# Mutating a minibinder against a PAR14-like RRM protein

The target was the PAR14-like first RRM domain-containing protein from *Sinocyclocheilus anshuiensis*.

Target sequence: MDEYYPIIVEGDWGPEHAKSVKNKLQIYFQSKKKSQGGDCVVQYNDGSRSATILFKTPDIQDSVLSKAEHIITTDNQKIKLKVYKPSDAEEQ

Starting binder sequence: MSEEERREVIKEIIDIIPDQLEVVGEDIEDELKKFLREGSKSSIRDFIIRVIRVIIINLIRLRKVIIQVLRENQ

All structures, and the effect of every mutation on binding, were computed rather than measured.

## p.Asp15Glu + p.Ile44Glu + p.Val65Met

When introduced into the starting binder, p.Asp15Glu + p.Ile44Glu + p.Val65Met improved predicted binding. The starting design could not be placed reliably, but now Met65, on the binder's second helix, lay against target Asn23, Gln26 and Ile27. Binder Glu15 only grazed target Ser20, and binder Glu44 made no lasting contact. Methionine looked the likeliest contributor, although no mutation was tested alone. This variant became the incumbent, the design on which further mutations were made.

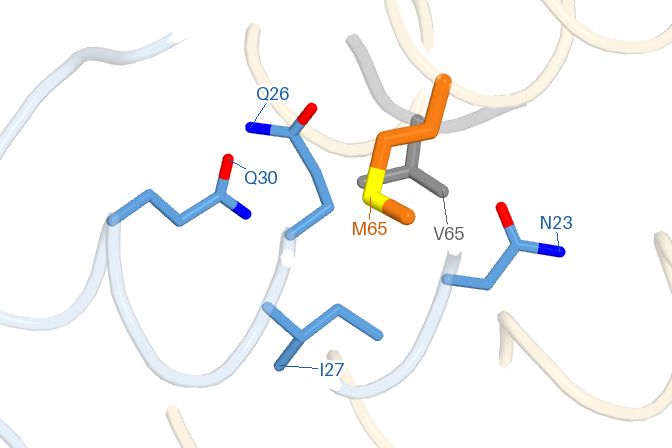
Binder p.Val65Met, with the old side chain gray, the new one orange, and target Asn23, Gln26, Ile27 and Gln30 blue. These views use one predicted model apiece and draw its polar contacts as dashes; some don't hold up in repeat predictions, and the text doesn't count them.

## p.Ile55Leu

Against the incumbent, p.Ile55Leu tied on predicted affinity. Neither isomer at this second-helix position engaged the target steadily. A hydrogen bond appeared elsewhere, between binder Asn73 and target Lys19, without evident benefit, and the mutation was not kept.

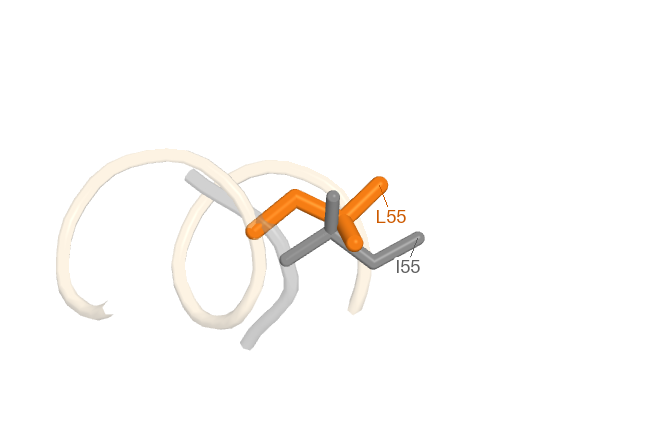
Binder p.Ile55Leu, with no target residue near enough to draw.

## p.Met65Tyr

Introducing p.Met65Tyr lowered predicted binding. Tyrosine hydrogen-bonded to target Asn23 and still met Gln26, but no longer reached Ile27. The binder shifted, gaining some contacts while losing others, including the salt bridge from its Arg61 to target Asp39. A rigid ring probably fitted this patch less easily than flexible methionine.

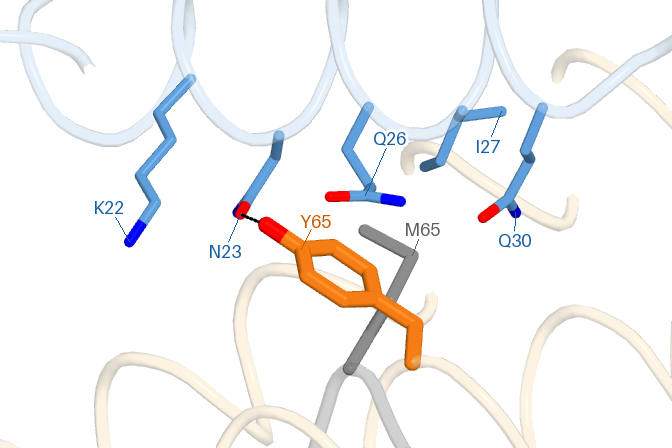
Binder p.Met65Tyr beside target Lys22, Asn23, Gln26, Ile27 and Gln30.

## p.Ile16Gln

Swapped into the incumbent, p.Ile16Gln severely impaired modelled binding. Ile16, on the binder's first helix, had rested against target Asn23, and with glutamine there the binder had no reliable placement. This suggested that a nonpolar side chain mattered here, even opposite a polar residue.

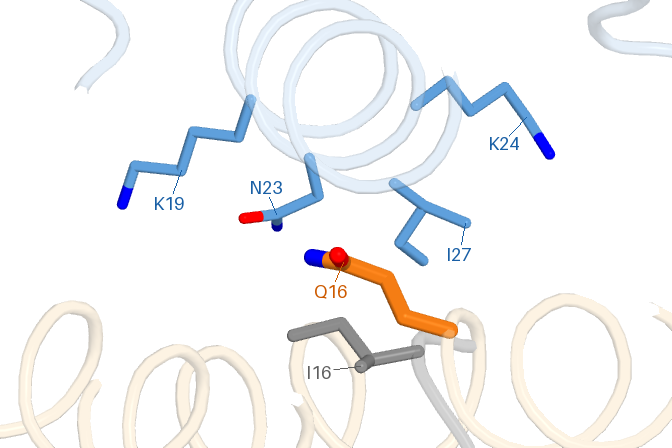
Binder p.Ile16Gln, overlaid on the incumbent's pose, with target Lys19, Asn23, Lys24 and Ile27.

## p.Glu12Asp + p.Glu26Leu + p.Arg61Ile

In the modelled complex, p.Glu12Asp + p.Glu26Leu + p.Arg61Ile bound far less favorably than the incumbent. Binder Glu12 had hydrogen-bonded to target Asn23, while binder Glu26 and Arg61 had formed salt bridges with target Lys34 and Asp39, respectively. Shortening one side chain and removing two charges left no dependable docking, though the blame could not be divided.

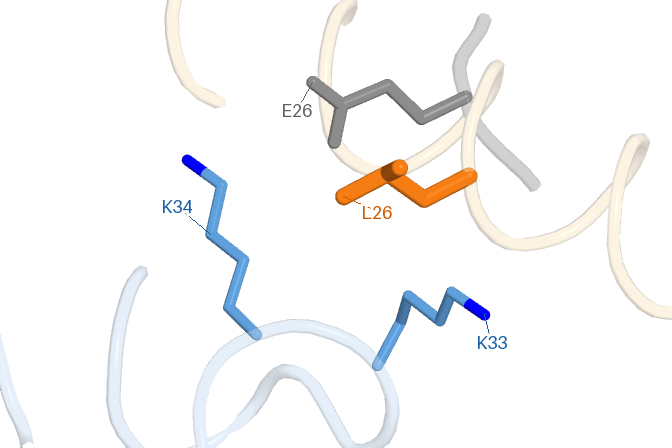
Binder p.Glu26Leu near target Lys33 and Lys34.

## p.Glu8Gln + p.Ile16Val

The p.Glu8Gln + p.Ile16Val variant was predicted to bind less strongly. Binder position 8 had no stable contact before or after, and binder Val16 still met target Asn23, so the contacts did not explain the loss. Valine, one carbon smaller than isoleucine, may have filled the space less well.

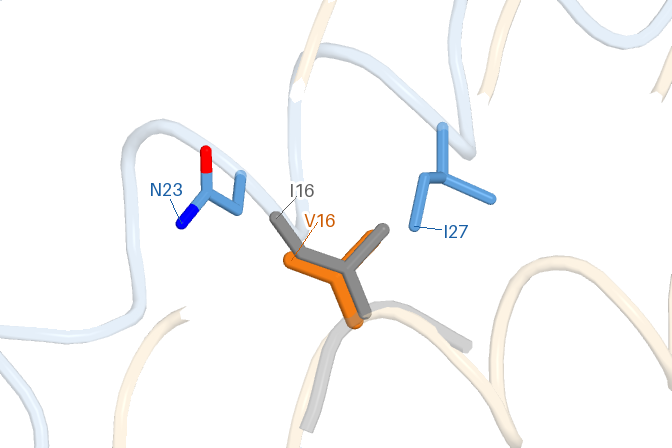
Binder p.Ile16Val beside target Asn23 and Ile27.

## p.Glu15Ser + p.Ile16Asn + p.Asp30Glu

Together, p.Glu15Ser + p.Ile16Asn + p.Asp30Glu impaired predicted binding. Binder Ser15 made a backbone hydrogen bond to target Lys24, and binder Asn16 left target Asn23 for Lys24 and Ile27. Binder position 30 lost its faint contact with target Lys33. Meanwhile, binder Met65 came away from target Gln26 and Ile27, and the new polar contacts may not have repaid that lost packing.

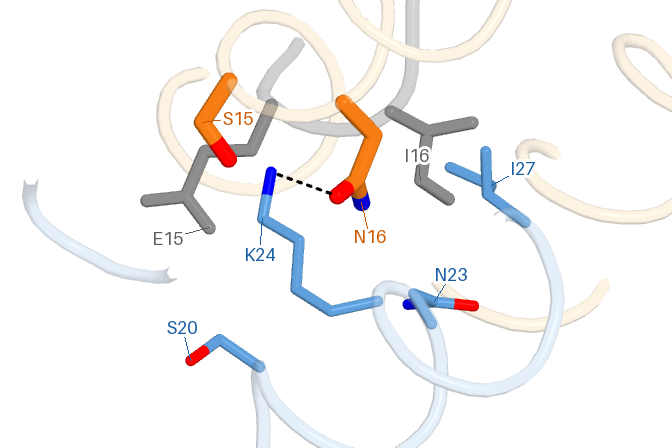
Binder p.Ile16Asn + p.Glu15Ser with target Ser20, Asn23, Lys24 and Ile27.

## p.Asp27Ser

The p.Asp27Ser variant drew level with the incumbent on computed affinity. Binder Asp27 had only brushed target Lys33, and serine found no steady partner. Elsewhere, gains such as binder Asp19 meeting target Ile27 apparently offset losses such as its salt bridge to target Lys24. The incumbent stayed.

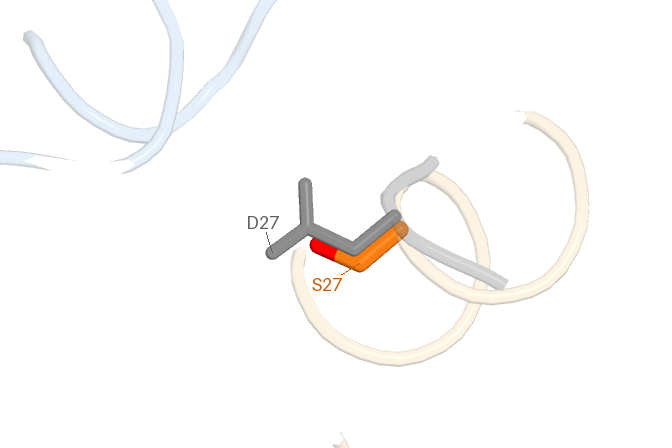
Binder p.Asp27Ser, with the old binder overlaid on the new pose and no target residue close enough to show.

## p.Ile16Tyr

Introducing p.Ile16Tyr sharply lowered predicted binding. Isoleucine had packed against target Asn23, whereas the tyrosine variant could not be docked with confidence. Binder position 16 thus seemed sensitive to shape as well as polarity, with a bulky ring a poor substitute for a compact, branched chain.

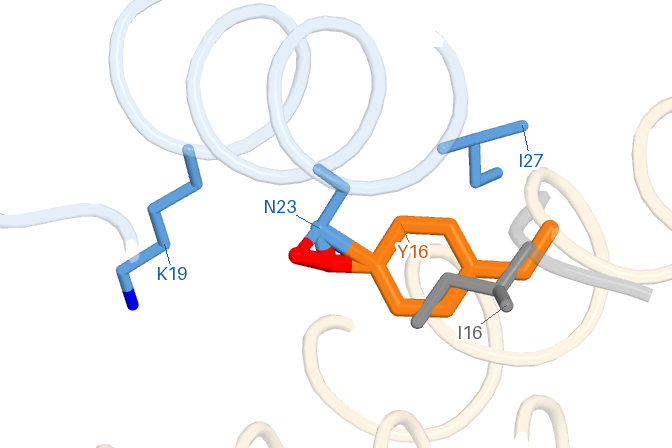
Binder p.Ile16Tyr near target Lys19, Asn23 and Ile27.

## p.Glu44Ile + p.Met65Leu

Swapped into the incumbent, p.Glu44Ile + p.Met65Leu left modelled binding essentially unaltered and was not kept. Binder Leu65 covered target Asn23, Gln26 and Ile27 as methionine had, suggesting that a similarly sized aliphatic chain could serve. Binder position 44, restored to isoleucine, still had no regular partner on the target.

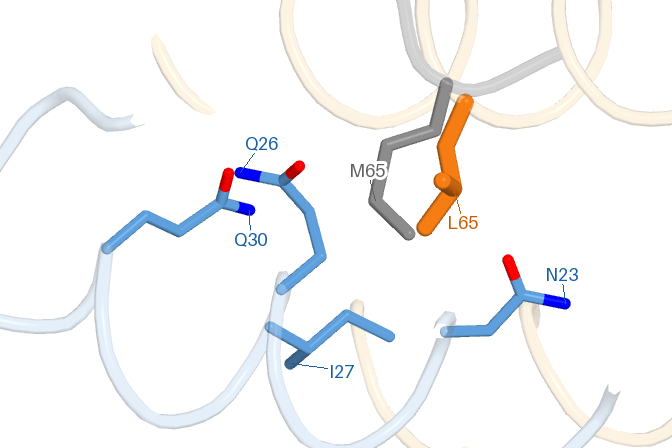
Binder p.Met65Leu beside target Asn23, Gln26, Ile27 and Gln30.

## p.Glu12Gln + p.Arg61Leu

In the computed complex, p.Glu12Gln + p.Arg61Leu bound about as favorably as the incumbent, which was retained. Binder Gln12 preserved the packing against target Lys19 and the hydrogen bond to Asn23. Binder Leu61 still lay against target Gln30 but gave up arginine's hydrogen bond to that residue's backbone and its salt bridge to target Asp39. Those links appeared dispensable here, perhaps helped by a new salt bridge from binder Glu31 to target Lys33.

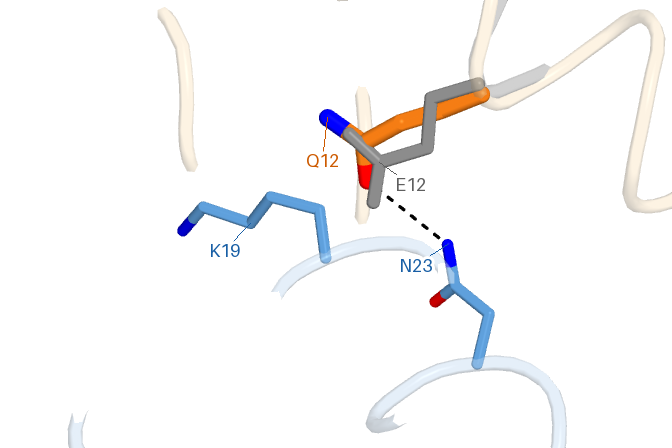
Binder p.Glu12Gln with target Lys19 and Asn23.

## p.Glu8Asp + p.Ile16Val + p.Glu26Met

The p.Glu8Asp + p.Ile16Val + p.Glu26Met variant was expected to bind less strongly. Binder Asp8 made no steady contact, and binder Val16 still touched target Asn23. Binder Met26 lay along target Lys33 and Lys34 but could not form glutamate's salt bridge, and the binder's own Lys33 came close to the target's Lys33. Either poorer charge pairing or the smaller valine could have contributed.

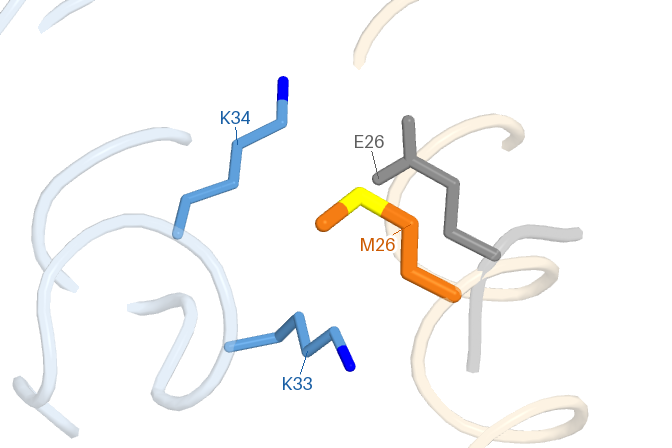
Binder p.Glu26Met beside target Lys33 and Lys34.

## p.Glu12Asp + p.Val23Ala + p.Asn73Tyr

When introduced into the incumbent, p.Glu12Asp + p.Val23Ala + p.Asn73Tyr impaired predicted binding, and no trustworthy arrangement emerged. Binder Glu12 had engaged target Lys19 and Asn23, binder Val23 had leaned on target Lys34, and binder Asn73 had skimmed target Lys19. Both variants carrying Asp12 lost their placement, hinting that side-chain reach mattered, but each had other mutations too.

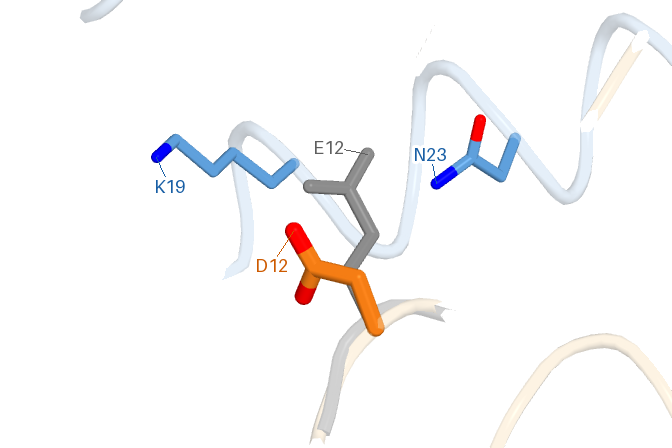
Binder p.Glu12Asp, overlaid on the incumbent's pose, with target Lys19 and Asn23.

## p.Glu8Gln + p.Glu26Asp + p.Glu72Trp

Against the incumbent, p.Glu8Gln + p.Glu26Asp + p.Glu72Trp lost on predicted affinity, and its docking became uncertain. Binder Glu8 had lacked a steady partner, but binder Glu26 and Glu72 had paired with target Lys34 and Lys22, respectively. Tryptophan could not replace the charge facing target Lys22, a plausible cause that was not isolated.

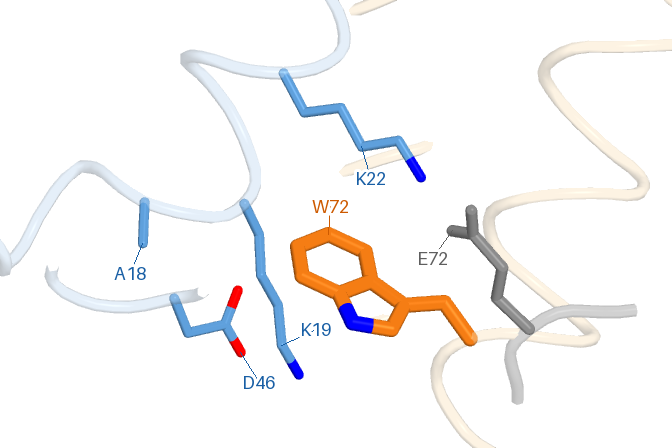
Binder p.Glu72Trp near target Ala18, Lys19, Lys22 and Asp46.

## p.Gln20Thr + p.Glu26Asp

Introducing p.Gln20Thr + p.Glu26Asp left predicted binding about the same, and the incumbent stood. Binder Asp26 kept the salt bridge to target Lys34, so charge seemed more important than length there. Binder Thr20 dropped glutamine's hydrogen bond to target Gln30 and only just reached target Ile27, at no apparent net cost.

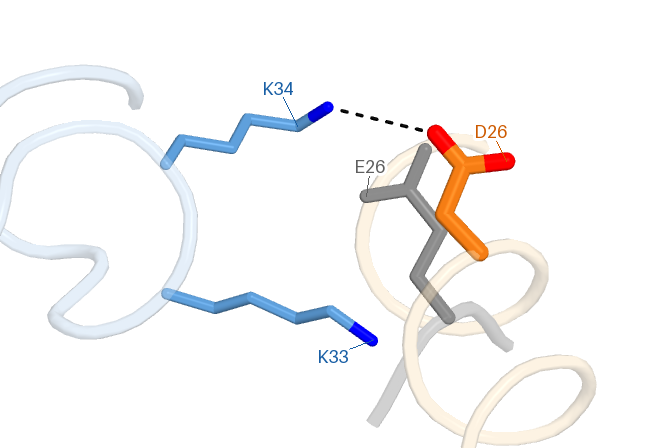
Binder p.Glu26Asp beside target Lys33 and Lys34.

## p.Glu12Gln + p.Gln20Ile

Swapped into the incumbent, p.Glu12Gln + p.Gln20Ile boosted modelled binding, and both mutations were carried forward. Binder Gln12 held the same contacts with target Lys19 and Asn23. Binder Ile20 traded the hydrogen bond to target Gln30 for packing against target Ile27, which binder Asp19 now also met. Covering that hydrophobic side chain was the likelier source of the gain, although p.Gln20Ile was never tried alone.

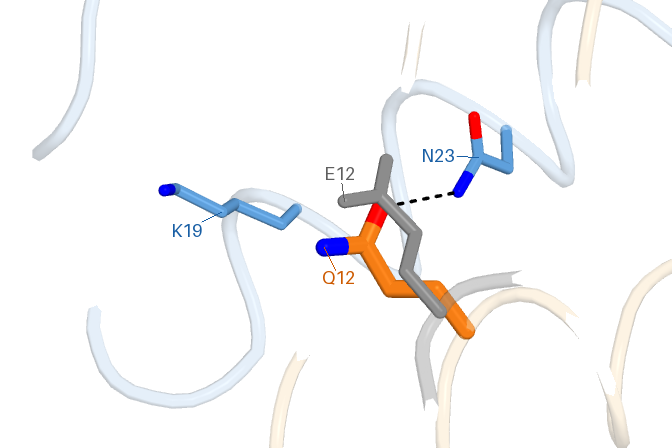
Binder p.Glu12Gln near target Lys19 and Asn23.

## p.Glu5Gly

In the modelled complex, p.Glu5Gly bound more favorably than the incumbent and replaced it. Neither glutamate nor glycine at this position, early in the binder's first helix, touched the target consistently, so the contacts offered no explanation.

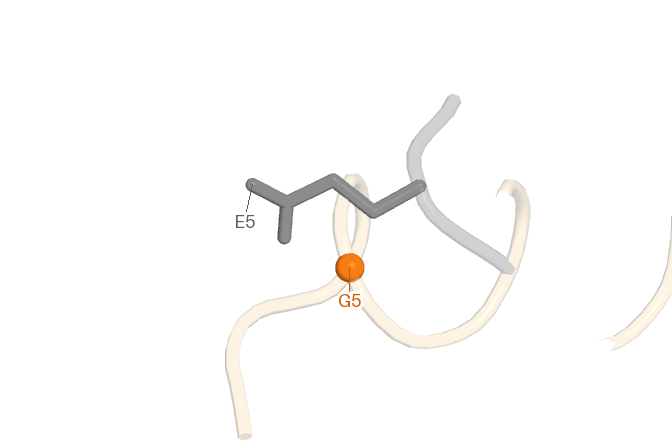
Binder p.Glu5Gly, with no target residue within drawing range.

## p.Met65Phe + p.Asn73Ser

The p.Met65Phe + p.Asn73Ser variant was predicted to bind far less strongly and could not be positioned reliably. Binder Met65 had covered target Asn23, Gln26 and Ile27, whereas binder Asn73 had scarcely reached target Lys19. Given the earlier tyrosine result, the aromatic ring was the more plausible cause.

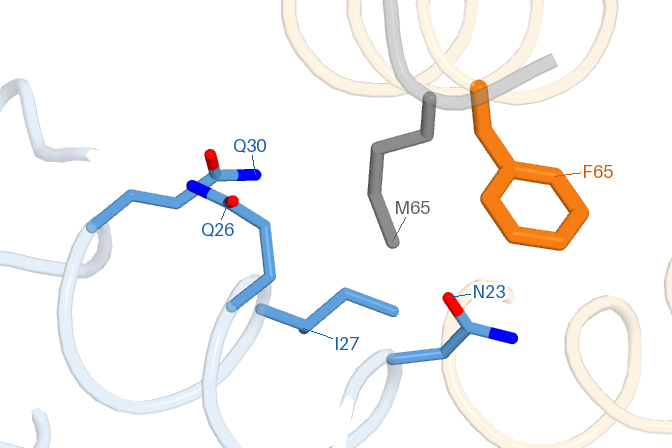
Binder p.Met65Phe beside target Asn23, Gln26, Ile27 and Gln30.

## The final design

The best design overall carried p.Glu5Gly + p.Glu12Gln + p.Asp15Glu + p.Gln20Ile + p.Ile44Glu + p.Val65Met. Its predicted binding was far better than that of the starting design, and its interface was modelled with moderate confidence.

Final binder sequence: MSEEGRREVIKQIIEIIPDILEVVGEDIEDELKKFLREGSKSSERDFIIRVIRVIIINLIRLRKMIIQVLRENQ

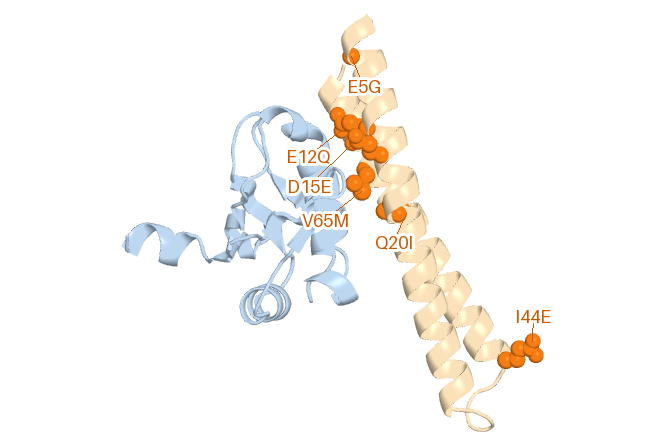
The whole final complex, with the target pale blue, the binder pale orange and side chains that differ from the start as orange spheres.

## What this target wanted from a binder

The predictions favored medium-sized, nonaromatic hydrophobic side chains against the target's helical patch of Asn23, Gln26 and Ile27. On the binder, that meant isoleucine at 16, probably isoleucine at 20, and methionine or leucine at 65. Every variant that replaced Ile16 fared worse.

Around that core, they favored glutamine or glutamate at binder position 12, long enough to hydrogen-bond to target Asn23, and acidic residues facing the target's lysines. In the final model, binder Asp19, Glu26, Asp30 and Glu72 paired with target Lys24, Lys34, Lys33 and Lys22, respectively. Binder Glu15 hydrogen-bonded to target Ser20, and binder Glu8 and Val23 rested against target Lys19 and Lys34. Binder Arg61 engaged target Gln30 and Asp39, though leucine was tolerated there alongside Gln12.

The predictions argued against aromatic rings at binder positions 16 and 65 and polar amides at 16. More tentatively, because these mutations came only in combination, they disfavored shortening position 12 or 16 and removing the negative charge at 26 or 72.